Engineer: The target is a PilZ domain-containing protein from Bradyrhizobium: MEQKGSHSTRIPKSGSISFGHSKADCLIRSISAYGAALDIVGDGKIPDDFALTVIPDGDLRRCAVVWRKDKRIAVAFY

The starting minibinder is: SSAIEEIIEKFVQIAKMIIKDMDPEEIEELAKRFAKVFFKIVAKHSGGKHTGPDDEEEIKKRAKRLYQKIIELAAKLKKKQ

Predicted structure:
Amino acid sequence: MEQKGSHSTRIPKSGSISFGHSKADCLIRSISAYGAALDIVGDGKIPDDFALTVIPDGDLRRCAVVWRKDKRIAVAFY
Amino acid sequence: SSAIEEIIEKFVQIAKMIIKDMDPEEIEELAKRFAKVFFKIVAKHSGGKHTGPDDEEEIKKRAKRLYQKIIELAAKLKKKQ
């Protein structure tokens, strides 16, 4: 029987961040109906508004950055 | 309004997801940032025409309430360790 938790902490899922014509990769440390905690891969700057896709099968979600430090960001879905 | 309270609750739920991994300085930054983002979002979703001084003051009051809720939440979560 699988665990009930909505947090996929065993193996972080990958995400794709889209803004304008740019993309950035991230790891999704946690995700819920309300938002996500992301680790940014690479050195790109991430704007305060972007779209997130959970790889491979996730829908596009509109994100507002609510907190960031170094490569860690948290977003609200709206 | 009830729509504003629903937005506040969503921000509180997001905070619950991430506060456990934060130190006190990060929690203070989170609370300030949440209040700022909340203000921006609510001002846009209110249609713009109602963003006069009185409407802005009410939104600021709700943003301060959100800030306080985040600080209180952090205190509760850190005590459960």

Where do they meet?

Analyst: Binder helices 1 and 2 cover target strands bearing Val66, Trp67 and Ala76, plus the loop residue Tyr34. The target's Asp48, Lys69 and Arg72 offer salt bridges. All structures and outcomes here are computed, not measured.

Engineer: Round 1 is Lys10Gln + Asp21Glu, in binder helix 1. Lys10 rests on target Tyr34, and Asp21 grazes target Arg72.

Analyst: The pair is predicted to bind better and is kept. Gln10 hydrogen-bonds to the target backbone at Tyr34 and Phe77, while the longer Glu21 forms salt bridges with target Arg29 and Arg72. Either could explain the gain.

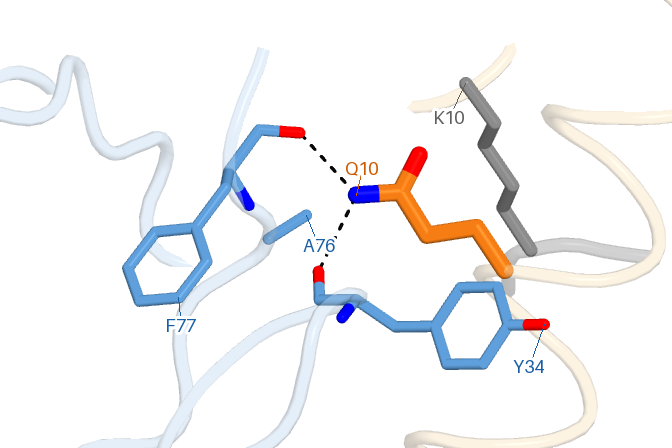
Lys10Gln near target Tyr34, Ala76 and Phe77, with the old side chain gray, the new orange and target residues blue. Each close-up shows one of several predicted models, with close polar atoms joined by dashes; the description keeps to bonds found in a majority of the models.

Engineer: What about Glu26Phe + Glu29Phe in helix 2? Both glutamates touch target Trp67, and Glu26 pairs with target Lys69.

Analyst: Predicted affinity is far lower. No reliable pose emerges, so blaming the lost charge or added bulk is only inference.

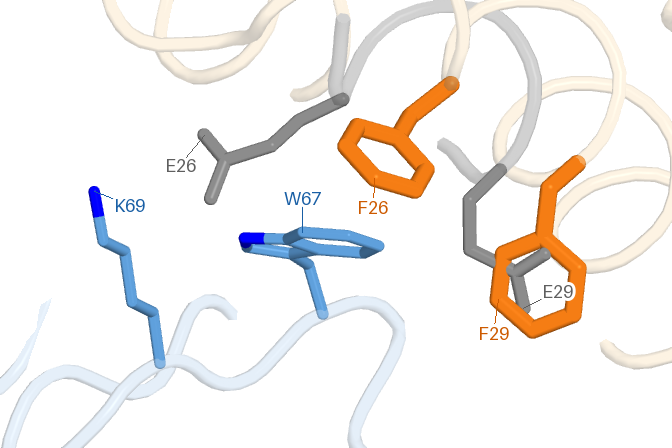
Glu26Phe + Glu29Phe near target Trp67 and Lys69.

Engineer: And Gln13Ala, where the helix 1 glutamine lies against target Tyr34?

Analyst: It is predicted to impair binding. Alanine makes no lasting contact, probably being too short to reach the ring.

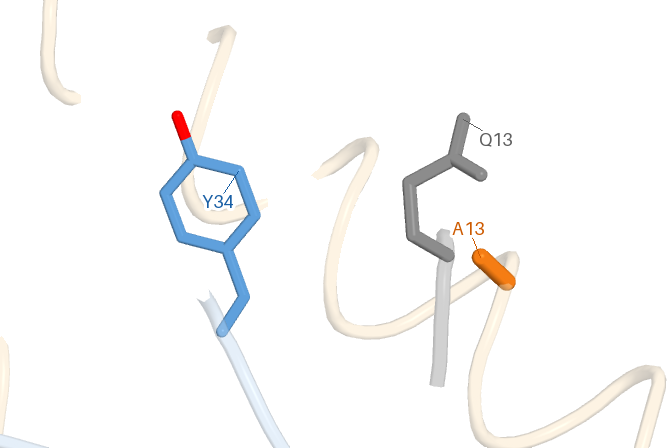
Gln13Ala beside target Tyr34.

Engineer: Round 4 is Met17Pro. This helix 1 methionine meets target Ser30 and Ala36.

Analyst: Predicted binding is reduced. Proline touches target Arg29 and Ser30 in a shifted pose, and binder Gln10 loses its two earlier hydrogen bonds. Lacking an amide hydrogen, proline may distort the helix.

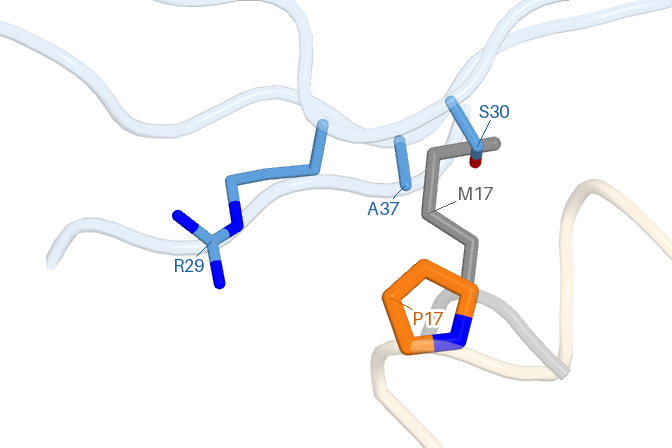
Met17Pro near target Arg29, Ser30 and Ala37, with the old binder laid onto the new pose.

Engineer: How does Leu30Met fare? Leu30 sits in helix 2, against target Trp67.

Analyst: It is computed to be favorable and joins the best design so far. Met30 touches the same ring, so the contacts offer no clear explanation, though a flexible, unbranched chain may fit it more comfortably.

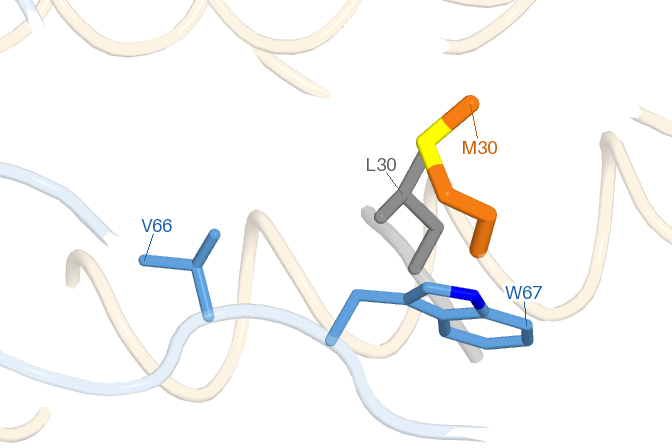
Leu30Met beside target Val66 and Trp67.

Engineer: Next is Met22Asp + Glu29Val. Met22, in the binder's loop, and Glu29 both lean on target Trp67.

Analyst: This is predicted to bind far worse. Val29 still touches the ring, but Asp22 trades it for salt bridges with target Arg29 and Arg72. Those may not repay the loss of nonpolar cover.

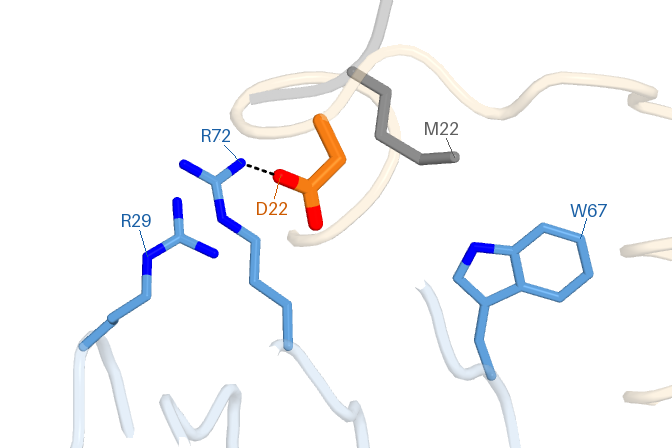
Met22Asp among target Arg29, Trp67 and Arg72.

Engineer: And Lys20Asp + Glu26Asp? Lys20 has no regular target partner, while Glu26 bridges to target Lys69.

Analyst: Predicted binding is essentially unchanged, and the pair is not kept. Asp20 stays unengaged, while Asp26 preserves the bridge and touches target Trp67, suggesting that either acid serves there.

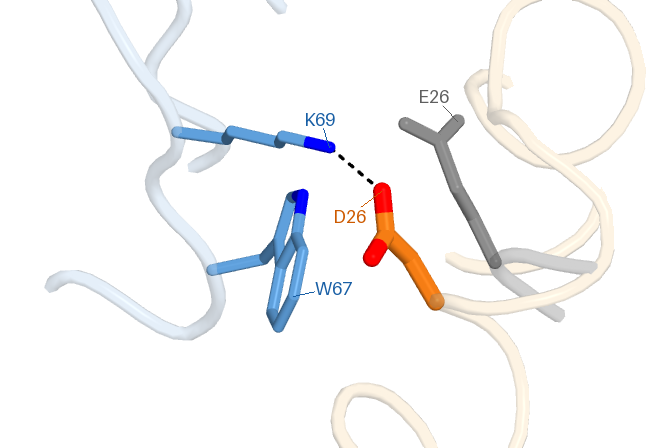
Glu26Asp near target Trp67 and Lys69.

Engineer: Round 8, Met22Trp + Glu29Met, again changes two neighbors of target Trp67.

Analyst: It is computed to be unfavorable. Trp22 holds that contact, Met29 does not, and binder Gln10 loses both bonds to the target backbone. The bulky indole may disturb the fit, but neither mutation is isolated.

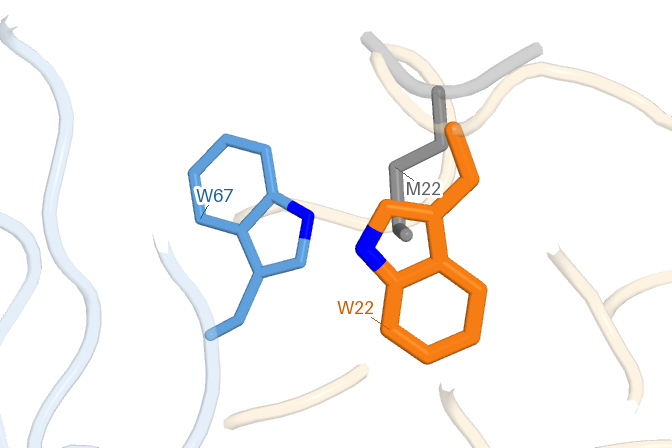
Met22Trp beside target Trp67, with the old binder overlaid on the new pose.

Engineer: What of Gln10Asn + Phe11Tyr in helix 1? Gln10 bonds to the target backbone at Tyr34 and Phe77, and Phe11 touches target Val66.

Analyst: Predicted affinity is lower. The shorter Asn10 loses both bonds, Tyr11 takes over the one to target Phe77, and the pose shifts. The new hydroxyl may draw the helix into a poorer position.

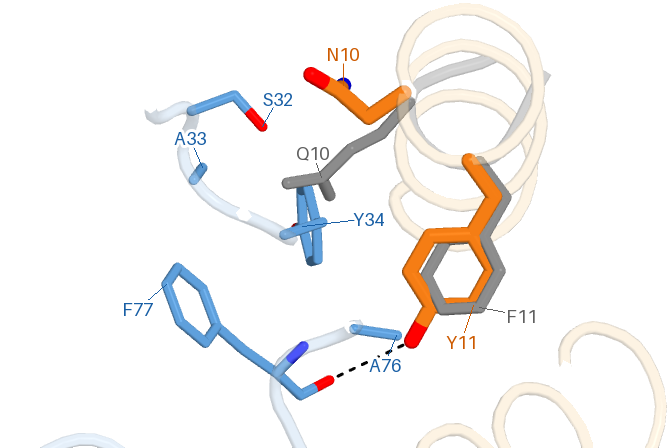
Gln10Asn + Phe11Tyr near target Tyr34, Ala76 and Phe77, with the old binder overlaid on the new pose.

Engineer: Round 10 is Ile14Val. This helix 1 isoleucine nestles against target Tyr34, Gly35 and Ala76.

Analyst: Predicted binding is sharply reduced. Valine loses target Gly35, and binder Gln10's hydrogen bonds disappear. One carbon less probably loosens the packing in this setting.

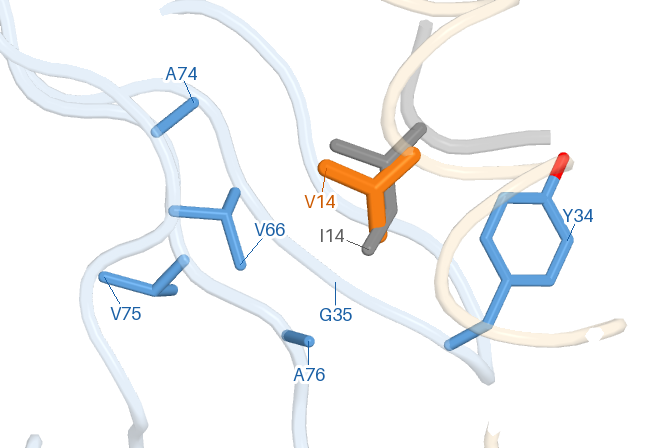
Ile14Val near target Tyr34, Gly35 and Ala76.

Engineer: And Phe11Tyr + Phe34Tyr? These phenylalanines reach target Val66 from helices 1 and 2.

Analyst: The pair is computed to be strongly unfavorable. Both tyrosines touch target Ala76 and Tyr11 bonds to the backbone of target Phe77, but the pose shifts and binder Gln10 loses its bonds. Hydroxyls may be awkward on this nonpolar patch.

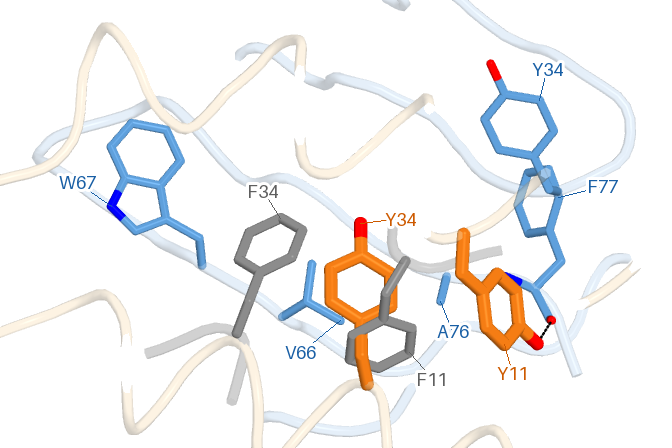
Phe11Tyr + Phe34Tyr near target Val66, Ala76 and Phe77.

Engineer: What about Gln13Glu + Glu56Val? Gln13 touches target Tyr34, while Glu56, in helix 3, has no stable target contact.

Analyst: It is predicted to bind worse. Neither new residue engages the target. As with Gln13Ala, losing the ring contact is a plausible cause, though Val56 may contribute.

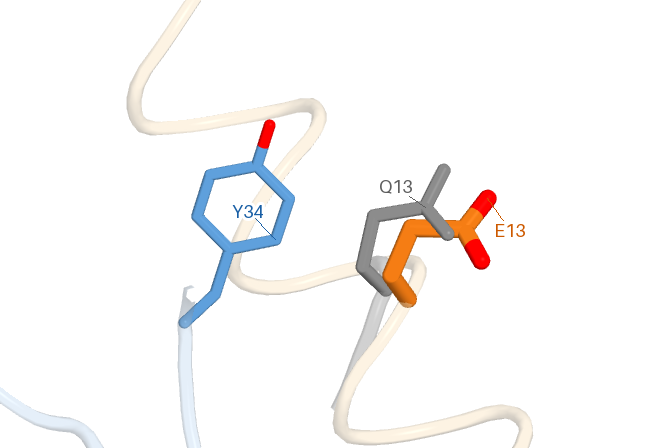
Gln13Glu beside target Tyr34.

Engineer: Round 13 is Met17Thr + Glu21Val. Met17 covers target Ser30 and Ala36, and Glu21 pairs with target Arg29.

Analyst: Predicted affinity is much lower. There is no trustworthy pose to inspect, but valine cannot form a salt bridge, and two beta-branched residues may weaken helix 1.

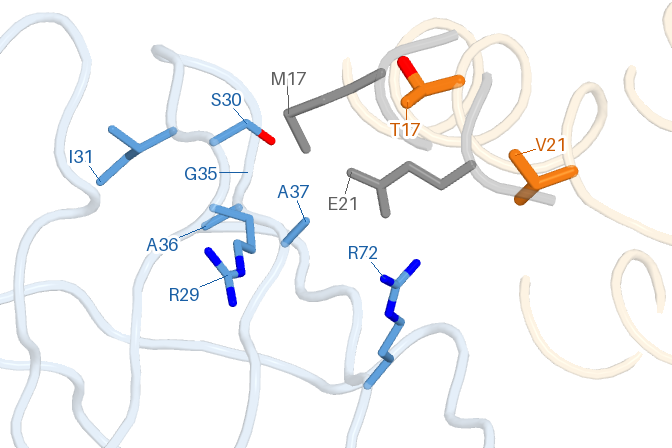
Met17Thr + Glu21Val near target Arg29, Ser30, Ala36 and Arg72.

Engineer: And Phe34Met + Ile41Trp in helix 2? Phe34 contacts target Val66, and Ile41 just brushes target Ala64.

Analyst: Predicted binding is about the same, so the best design so far stands. Met34 keeps the contact, and Trp41 reaches target Ala76 and Tyr78, yet the extra contact brings no evident net gain.

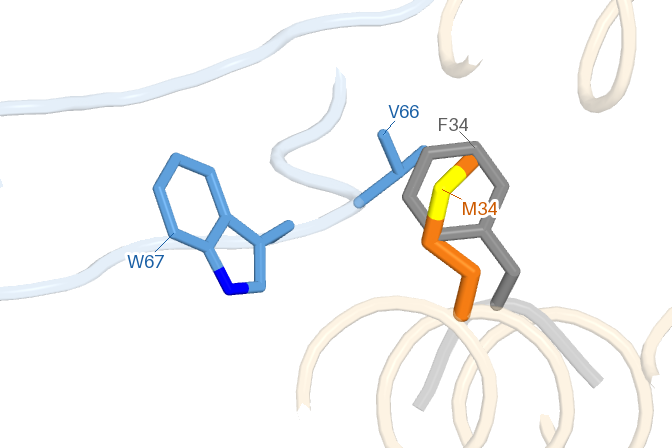
Phe34Met beside target Val66 and Trp67.

Engineer: Round 15 is Ile14Val + Phe34Leu. Ile14 meets target Tyr34, Gly35 and Ala76, and Phe34 meets target Val66.

Analyst: Together they are predicted to improve binding, and both carry forward. Val14 touches target Tyr34 and Gly35, and Leu34 stays on target Val66. The pose shifts, bringing binder Ile7 and Phe11 onto target Tyr34, although Gln10's hydrogen bonds go. Ile14Val alone is strongly unfavorable in the predictions, so its effect depends on binder position 34. Perhaps the two smaller side chains let the helices settle differently.

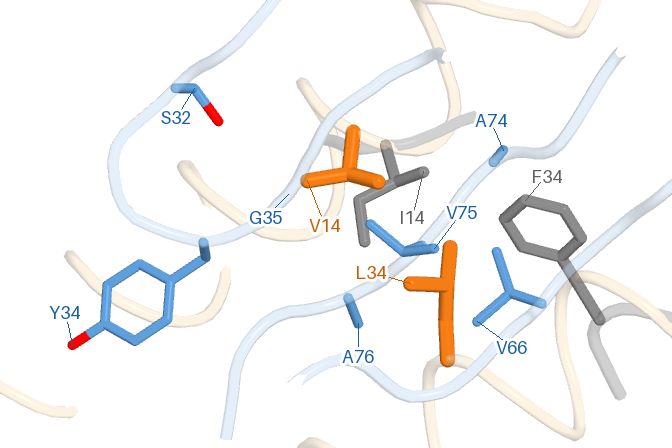
Ile14Val + Phe34Leu near target Tyr34, Gly35 and Val66.

Engineer: What about Lys40Arg + Lys44Glu? Neither helix 2 lysine consistently touches the target.

Analyst: The pair is predicted to impair binding greatly. Arg40 gains a salt bridge to target Asp49, but binder Ile7 and Phe11 leave target Tyr34, and Val14 leaves target Gly35. That packing seems to outweigh the bridge.

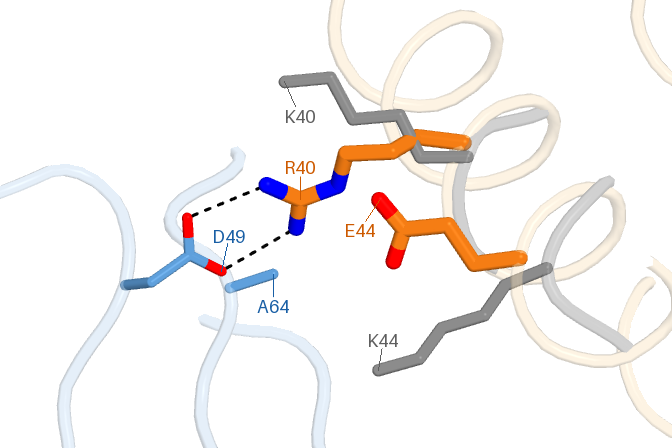
Lys40Arg + Lys44Glu near target Asp49 and Ala64, with the old binder overlaid on the new pose.

Engineer: And Leu73Ile + Leu77Glu, at helix 3 positions without lasting target contacts?

Analyst: This is predicted to bind much worse. Neither replacement engages the target, yet the same helix 1 contacts vanish. The leucines may support the binder's fold, though the contacts cannot establish that.

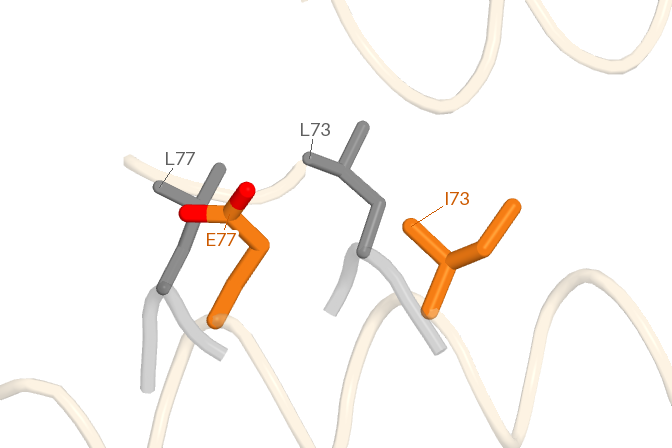
Leu73Ile + Leu77Glu, with no target residue close enough to draw.

Engineer: Which design is best overall?

Analyst: The one carrying Lys10Gln + Ile14Val + Asp21Glu + Leu30Met + Phe34Leu: SSAIEEIIEQFVQVAKMIIKEMDPEEIEEMAKRLAKVFFKIVAKHSGGKHTGPDDEEEIKKRAKRLYQKIIELAAKLKKKQ

It is predicted to bind far better than the start, with a confidently modelled interface.

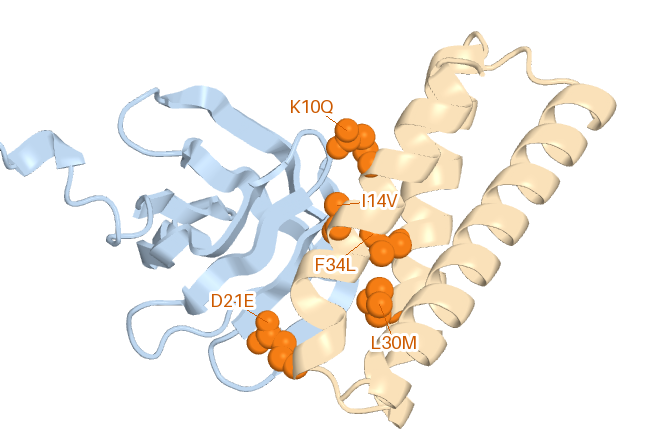
The final complex, with the target pale blue, the binder pale orange and side chains that differ from the start as orange spheres.

Engineer: So what does this target want from a binder?

Analyst: The predictions favor close packing around two target rings. Tyr34 takes binder Ile7, Gln10, Phe11, Val14 and Ile41, while Trp67 takes the nonpolar Ile18, Met22 and Met30. Binder Met17 spreads over the strands around target Ser30 and Ala36, and binder Leu34 covers target Val66. Matching charges complete the site: acids at binder 21, 23 and 26 for target Arg72 and Lys69, and binder Arg33 for target Asp48.

They also favor choosing the sizes of binder residues 14 and 34 together. They disfavor proline at binder 17 and alanine at 13. Judging only from paired mutations, they also disfavor tyrosine at 11, stripping the interface acids, replacing the helix 3 leucines, and gaining salt bridges at the expense of nonpolar packing.